# Reading a nanobody interface, change by change

The target surface combines an aspartate-rich loop, strands bearing aromatic and aliphatic side chains, and a short helix. It belongs to a group I intron-associated PD-(D/E)XK endonuclease from Staphylococcaceae, and the binder is a nanobody. All structures and binding effects here are computed, and none has been tested experimentally.

Target sequence: MAHESTLTGGVSEHLATAMLLSNGFSVFHAAVPEVYDLIVVGKDDDGDNVVFTVQVKTVKIRSDREGQVVIKGANSNGVPYSRKDVDYIFGVHLDSNTGYLIPNNEQSEYWAMDFETARTKWTEYSL

Starting nanobody: QVQLVETGGGLVQAGGSLRLSCAASGRSISGYAMAWFRQAPGTEREFVALIKWKGNTHYADSVKGRFVISRDNDKNMAYLQMNSLKSEDTAIYYCGAGDRLMRSYYDSPLRYAYWGQGTQVTVSS

Modelled complex:
Amino acid sequence: MAHESTLTGGVSEHLATAMLLSNGFSVFHAAVPEVYDLIVVGKDDDGDNVVFTVQVKTVKIRSDREGQVVIKGANSNGVPYSRKDVDYIFGVHLDSNTGYLIPNNEQSEYWAMDFETARTKWTEYSL
Amino acid sequence: QVQLVETGGGLVQAGGSLRLSCAASGRSISGYAMAWFRQAPGTEREFVALIKWKGNTHYADSVKGRFVISRDNDKNMAYLQMNSLKSEDTAIYYCGAGDRLMRSYYDSPLRYAYWGQGTQVTVSS
């Protein structure tokens, strides 16, 4: 039986897939464990082809930080993902079914003061 | 990382022209949207112009028809041609680089991950 955090991560990964599919991207899951969770194929806002790798993370609301919207950018060992392996972090907020596509800047953490700021700072997707 | 350096600022009389340059290093700008923002004392950074990696442009209403943004990906440069300058154009001008997958909020400084140090433009009457 999977650990609770593994189940939560699986839910976030499937929601990220659904959000991206509903927005016109094709999404490919890794057949074996990889540094990234998804390969995403589609078109950018100018209509040009794009292919990018995505690591999916579950958004956390930090009540101890005045409600900051926080997404991890690092693996379980605290090491930030390399831009060679991961193009974007996709943060899923489970309560609102909202996702944030964040360019990987090799940071351990990404945050915004609130959801209004998050929507401005990062590209937002929803179902 | 992308490093950005602005040049070309200075003192100019109203009605005059200046051309700002933004030299990038560390990475090619061909995968980035490039923008100019400006900041006068006591104000927040204000959007001026954006050029996407394929050349599509957006301008603030206050500069439309007077300013032209351009890019030269081979030289790793972005430019802002400023014509018919007015005293209200006086500010520090910043070059910013934003993500290729940007869809909205391009007039917010929050969308841009890399910034130069700024170059002062002063328009005297």

Numbering runs sequentially along each chain, without an antibody scheme. Each variant is compared with the reference, the best design so far, initially the starting nanobody.

## 1. Positions 103 and 111

Say we put isoleucine in place of Arg103, which rests against target Asp45, Thr123 and Tyr125, and tyrosine in place of Arg111, which packs and hydrogen-bonds along target Thr120 to Thr123. Gain, loss or no real change in binding?

Prediction: A large loss. The model finds no reliable pose, so new contacts cannot be read and neither change can be singled out.

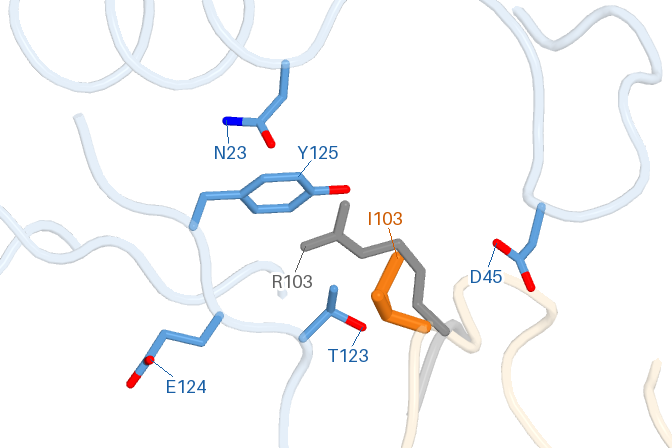
Isoleucine (orange) in place of Arg103 (gray), overlaid on the reference pose near target Asp45, Thr123 and Tyr125 (blue). Dashes in these pictures mark polar contacts in a single prediction; the text follows the consensus of the predictions, so the two can differ.

## 2. Positions 101 and 106

Is binding lost with phenylalanine in place of Leu101 and tryptophan in place of Tyr106? The leucine sits among target Asp44, Val50, Phe52, Tyr88 and the target's own Leu101; the tyrosine has no lasting contact.

Prediction: No, it is preserved, and the reference stays. Phe101 trades target Val50 for Phe25 and Thr123, while Trp106 finds no steady partner. This largely hydrophobic patch seems to accommodate a ring.

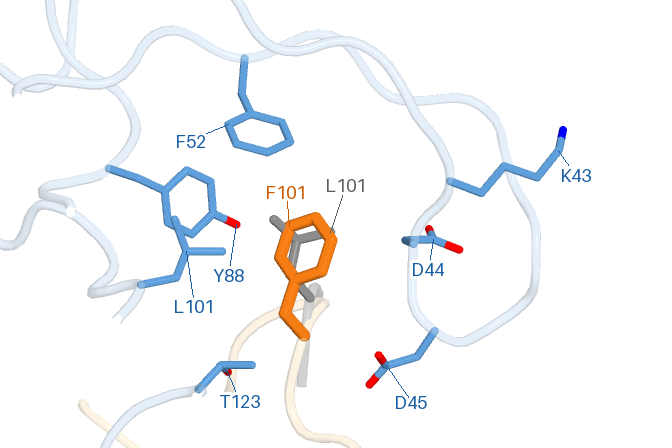
Phenylalanine in place of Leu101, near target Phe52, Tyr88 and Thr123.

## 3. Position 101

Does phenylalanine in place of Leu101 alone, in that same patch, make a weaker binder?

Prediction: No, binding is about the same, and the change is not kept. The ring reaches target Phe25 and the backbone bonds to target Thr123, but lost packing, including that with target Val50, may offset this.

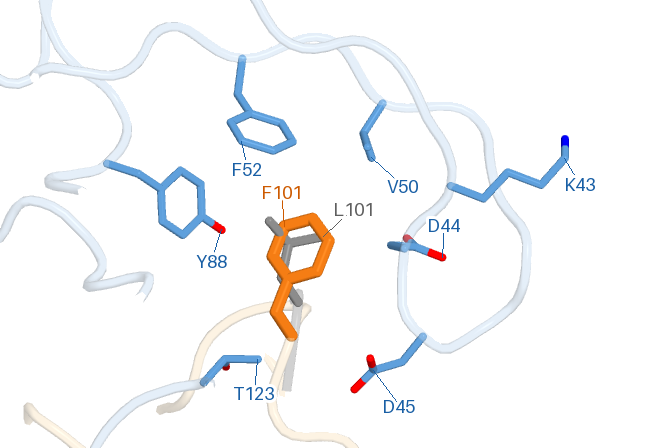
Phenylalanine in place of Leu101, near target Val50, Phe52 and Tyr88.

## 4. Positions 54 and 113

Suppose we put arginine in place of Lys54, which forms a salt bridge with target Asp48, and leucine in place of Ala113, which grazes target Asn105. Gain, loss or no real change?

Prediction: A gain, and both changes enter the reference. Arg54 keeps the salt bridge, and Leu113 settles against target Pro103. Added nonpolar contact is a plausible cause, though neither change is tested alone.

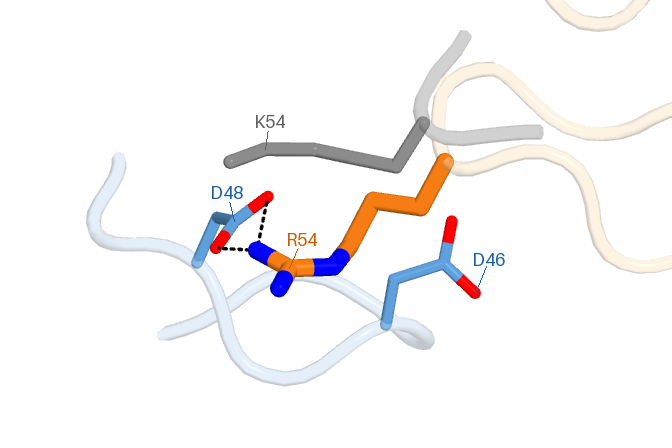
Arginine in place of Lys54, near target Asp46 and Asp48.

## 5. Positions 103 and 105

Is binding lost with glutamate in place of both Arg103 and Tyr105? The arginine now contacts target Asn23, Thr123 and Tyr125; the tyrosine lies against target Arg119 and Thr120.

Prediction: Yes, it declines. Glu103 hydrogen-bonds to the backbone of target Asp45 but brings like charges together, and Glu105 only brushes target Thr120. Binder Arg100 also loses its salt bridge. Repulsion and lost packing may both contribute.

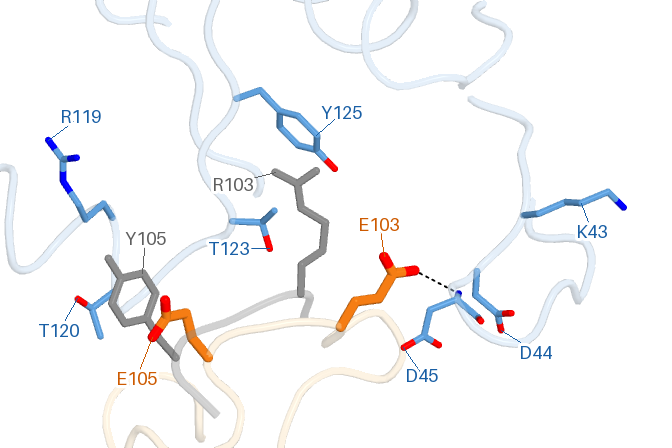
Glutamates in place of Arg103 and Tyr105, near target Asp45, Arg119 and Thr120.

## 6. Positions 100 and 113

Do tyrosine in place of Arg100 and glutamate in place of Leu113 weaken the binder? The arginine pairs with target Asp44 and touches Val50; the leucine covers target Pro103.

Prediction: Yes, greatly. Tyr100 merely skims target Val51 and Tyr88, and Glu113 hardly reaches target Asn105. Salt bridges to target Asp44 and Asp48 vanish along with the proline contact, which together probably explain the drop.

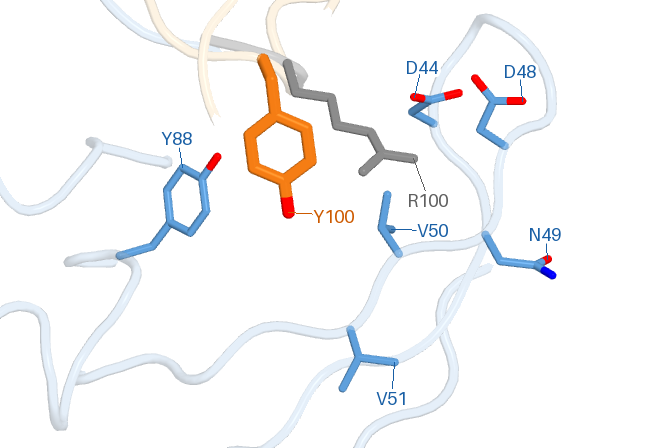
Tyrosine in place of Arg100, near target Asp44, Val50, Val51 and Tyr88.

## 7. Positions 54 and 105

Say we put serine in place of Arg54, the partner of target Asp48, and glycine in place of Tyr105, which leans on target Arg119 and Thr120. Gain, loss or no real change?

Prediction: No real change, so the reference stands. Gly105 has no stable contact, while Ser54 hydrogen-bonds to target Asp46, possibly making up for what is lost.

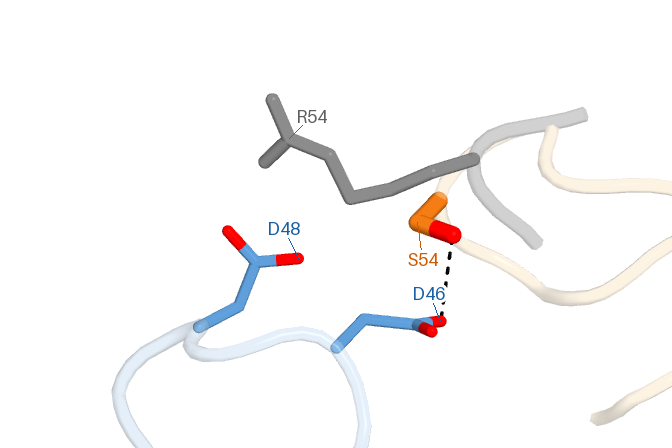
Serine in place of Arg54, near target Asp46 and Asp48.

## 8. Positions 99 and 111

Is binding lost with serine in place of Asp99 and glutamate in place of Arg111? The aspartate hydrogen-bonds to target Tyr88 and touches Pro103; the arginine runs along target Thr120 to Thr123.

Prediction: Yes, it falls sharply, and the nanobody docks differently. Ser99 has no steady partner, and Glu111 bonds to target Tyr88. Glutamate cannot donate arginine's hydrogen bonds to the target backbone, a possible cause, though either change could matter.

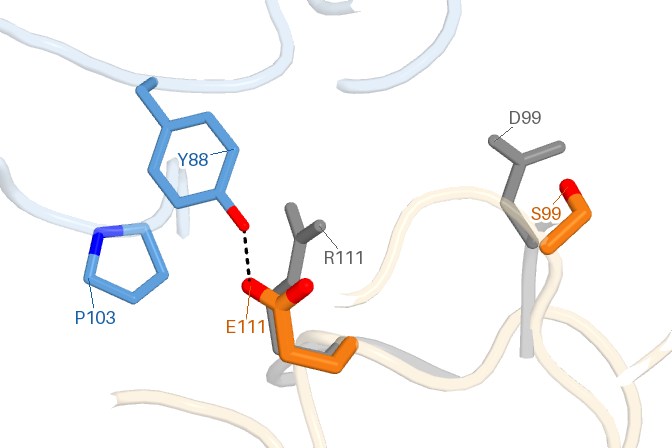
Serine in place of Asp99 and glutamate in place of Arg111, near target Tyr88 and Pro103, with the reference overlaid on the variant's pose.

## 9. Position 52

Does threonine in place of Lys52, which forms a salt bridge with target Asp45 and touches Asp46, make a weaker binder?

Prediction: No, a stronger one, which becomes the reference. Thr52 hydrogen-bonds to target Asp46, and the backbones of binder Arg54 and Arg100 gain bonds to the same loop. The shorter side chain may let that loop nestle closer, outweighing the lost charge pair.

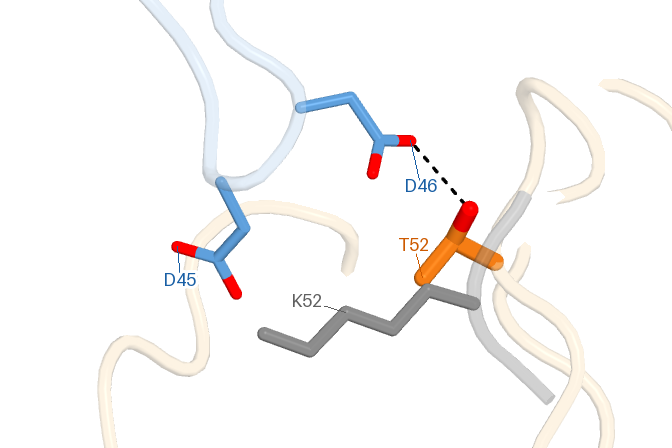
Threonine in place of Lys52, near target Asp45 and Asp46.

## 10. Positions 53 and 101

Suppose we put histidine in place of Trp53, which contacts target Asp44, Asp46 and Asp48, and tyrosine in place of Leu101 in the hydrophobic patch. Gain, loss or no real change?

Prediction: A large loss. His53 holds only target Asp46, and Tyr101 reaches target Phe25 but loses Phe52 and Tyr88. A hydroxyl may be costly to bury here, although the histidine could share the blame.

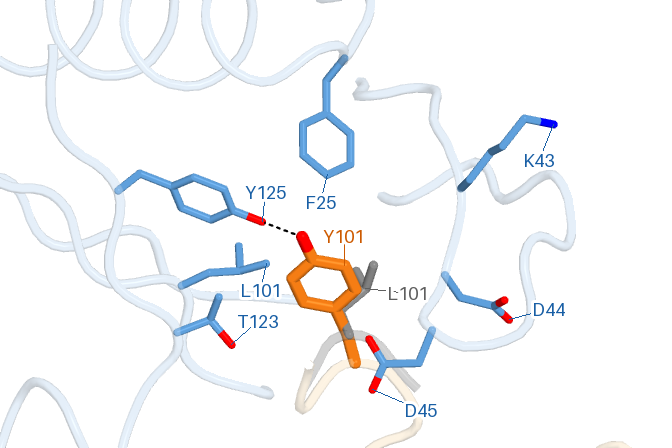
Tyrosine in place of binder Leu101, near target Phe25, Asp44 and Leu101.

## 11. Position 105

Is binding lost with just glycine in place of Tyr105, whose ring meets target Arg119 and Thr120?

Prediction: Yes, it declines. Gly105 makes no lasting contact, and binder Arg100 leaves target Val50. The ring's packing appears useful; in variant 7, Ser54 or the different reference may mask its removal.

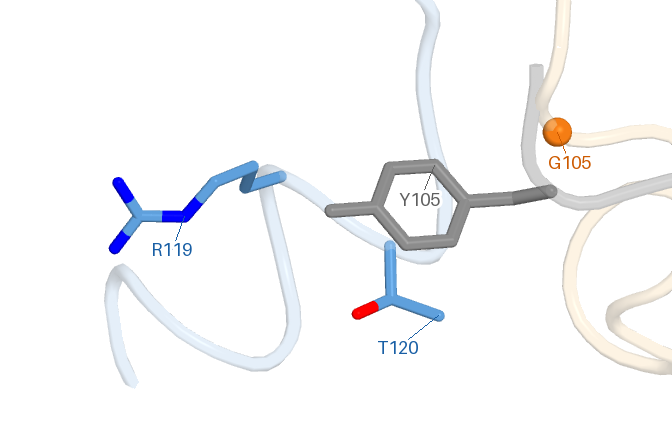
Glycine in place of Tyr105, near target Arg119 and Thr120.

## 12. Positions 54 and 111

Does asparagine in place of both Arg54 and Arg111 weaken the binder? The first arginine engages target Asp46 and Asp48, the second target Thr120 to Thr123.

Prediction: Yes, severely, and no trustworthy pose remains to explain it. Since position 54 accepts serine in variant 7, suspicion falls on losing Arg111, though that change is not isolated.

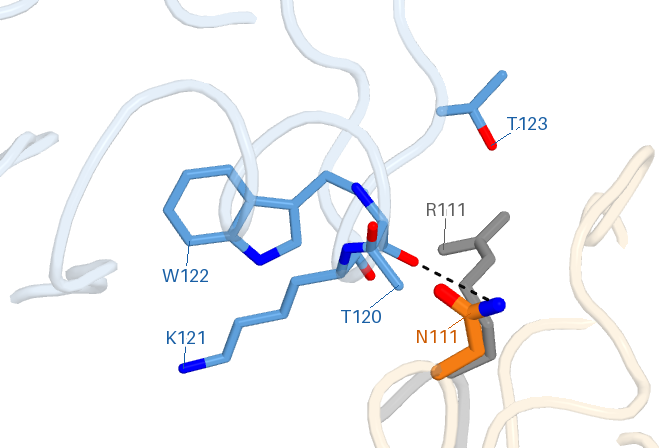
Asparagine in place of Arg111, near target Thr120, Lys121, Trp122 and Thr123.

## 13. Positions 101 and 103

Say we put phenylalanine in place of Leu101 in the hydrophobic patch, and glycine in place of Arg103, which lies on target Thr123 and Tyr125. Gain, loss or no real change?

Prediction: No real change, and neither is kept. Phe101 adds target Phe25, while Gly103 loses the packing but retains a backbone bond to target Asp45. The arginine side chain seems dispensable, at least alongside Phe101.

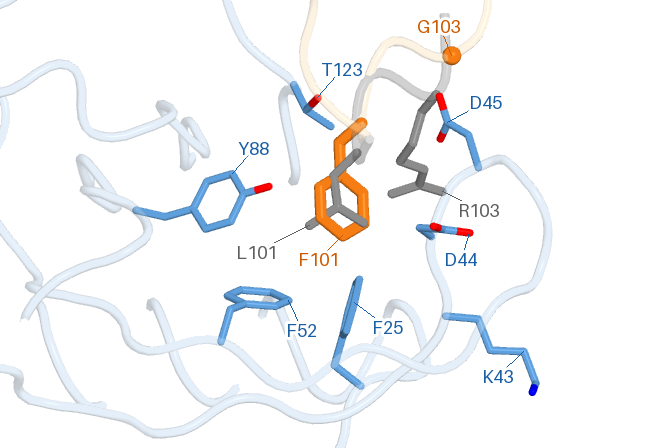
Phenylalanine in place of Leu101 and glycine in place of Arg103, near target Phe25, Asp45 and Thr123.

## 14. Positions 53 and 101

Is binding lost with leucine in place of Trp53 and phenylalanine in place of Leu101? The tryptophan covers the acidic loop and hydrogen-bonds to target Asp44; binder Leu101 occupies the hydrophobic patch.

Prediction: No, it improves, and both changes are kept. Leu53 scarcely meets target Asp46, while Phe101 again adds target Phe25. Phenylalanine alone is neutral in an earlier reference, suggesting that Leu53 or the combination matters, but the contacts do not explain the gain.

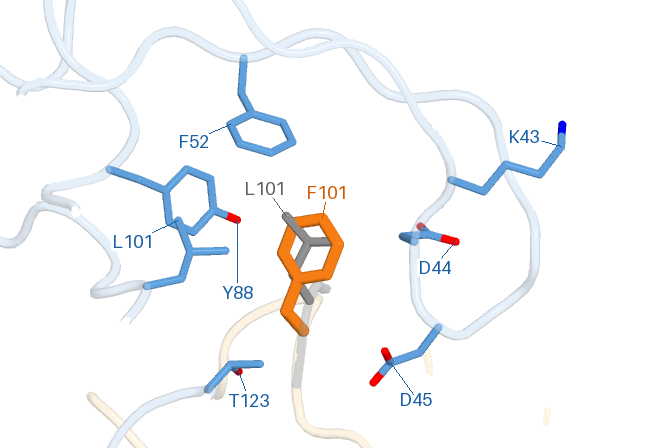
Phenylalanine in place of Leu101, near target Asp44, Phe52 and Tyr88.

## 15. Positions 100 and 114

Do lysine in place of Arg100 and glutamate in place of Tyr114 make a weaker binder? The arginine pairs with target Asp44 and touches Val50; the tyrosine packs against and hydrogen-bonds to target Asn105.

Prediction: Yes, weaker. Lys100 touches target Asp44 without a salt bridge, and Glu114 only grazes target Asn105. Either lost interaction could be responsible.

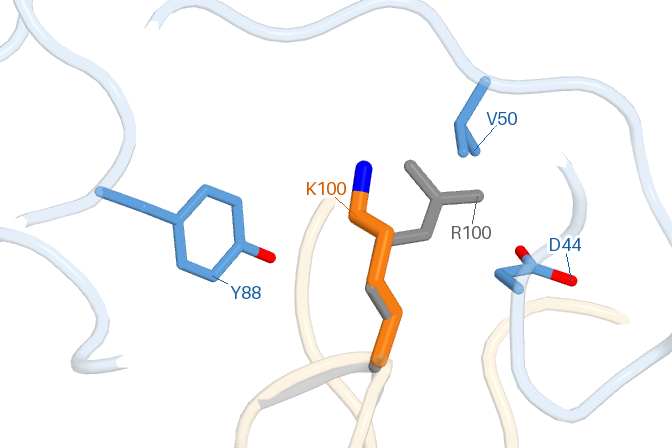
Lysine in place of Arg100, near target Asp44, Val50 and Tyr88.

## What the target wants

The best design is variant 14, predicted to bind far better than the start. It carries Thr52, Leu53, Arg54, Phe101 and Leu113.

Final sequence: QVQLVETGGGLVQAGGSLRLSCAASGRSISGYAMAWFRQAPGTEREFVALITLRGNTHYADSVKGRFVISRDNDKNMAYLQMNSLKSEDTAIYYCGAGDRFMRSYYDSPLRYLYWGQGTQVTVSS

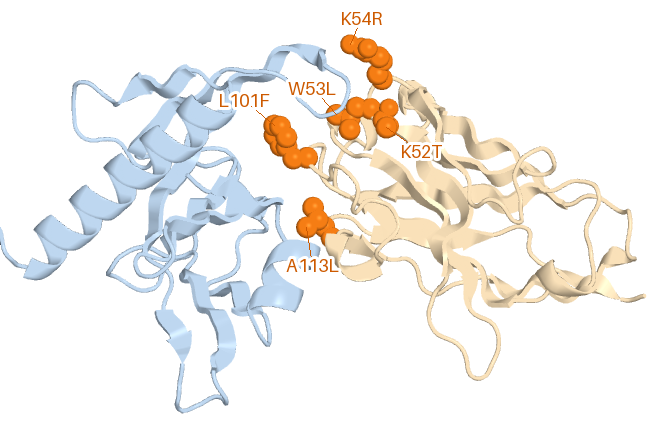
The final complex, with the target pale blue, the binder pale orange and the changed side chains as orange spheres.

The predictions favor an interface carried mainly by CDR3. At its center, binder position 101 suits leucine or phenylalanine against target Phe52, Tyr88 and Leu101. Along the target helix and the residues after it, they favor a ring at binder position 105 and arginine at 111. Every variant lacking Arg111 fares far worse, though each carries a second change. Binder Asp99, Leu113 and Tyr114 add hydrogen bonds and packing around target Tyr88, Pro103 and Asn105, likewise supported only by paired changes.

At the target's acidic loop, the models favor binder Arg100 facing Asp44, a small hydrogen-bonding side chain at binder position 52, and a hydrogen-bond donor at 54. Position 53 needs no large ring, and not every target aspartate needs a positive partner. The changes to avoid, as far as these predictions can separate them, are removing Arg100, Arg111 or the ring at 105, placing a hydroxyl in the hydrophobic patch, and adding glutamates to the contact face of CDR3.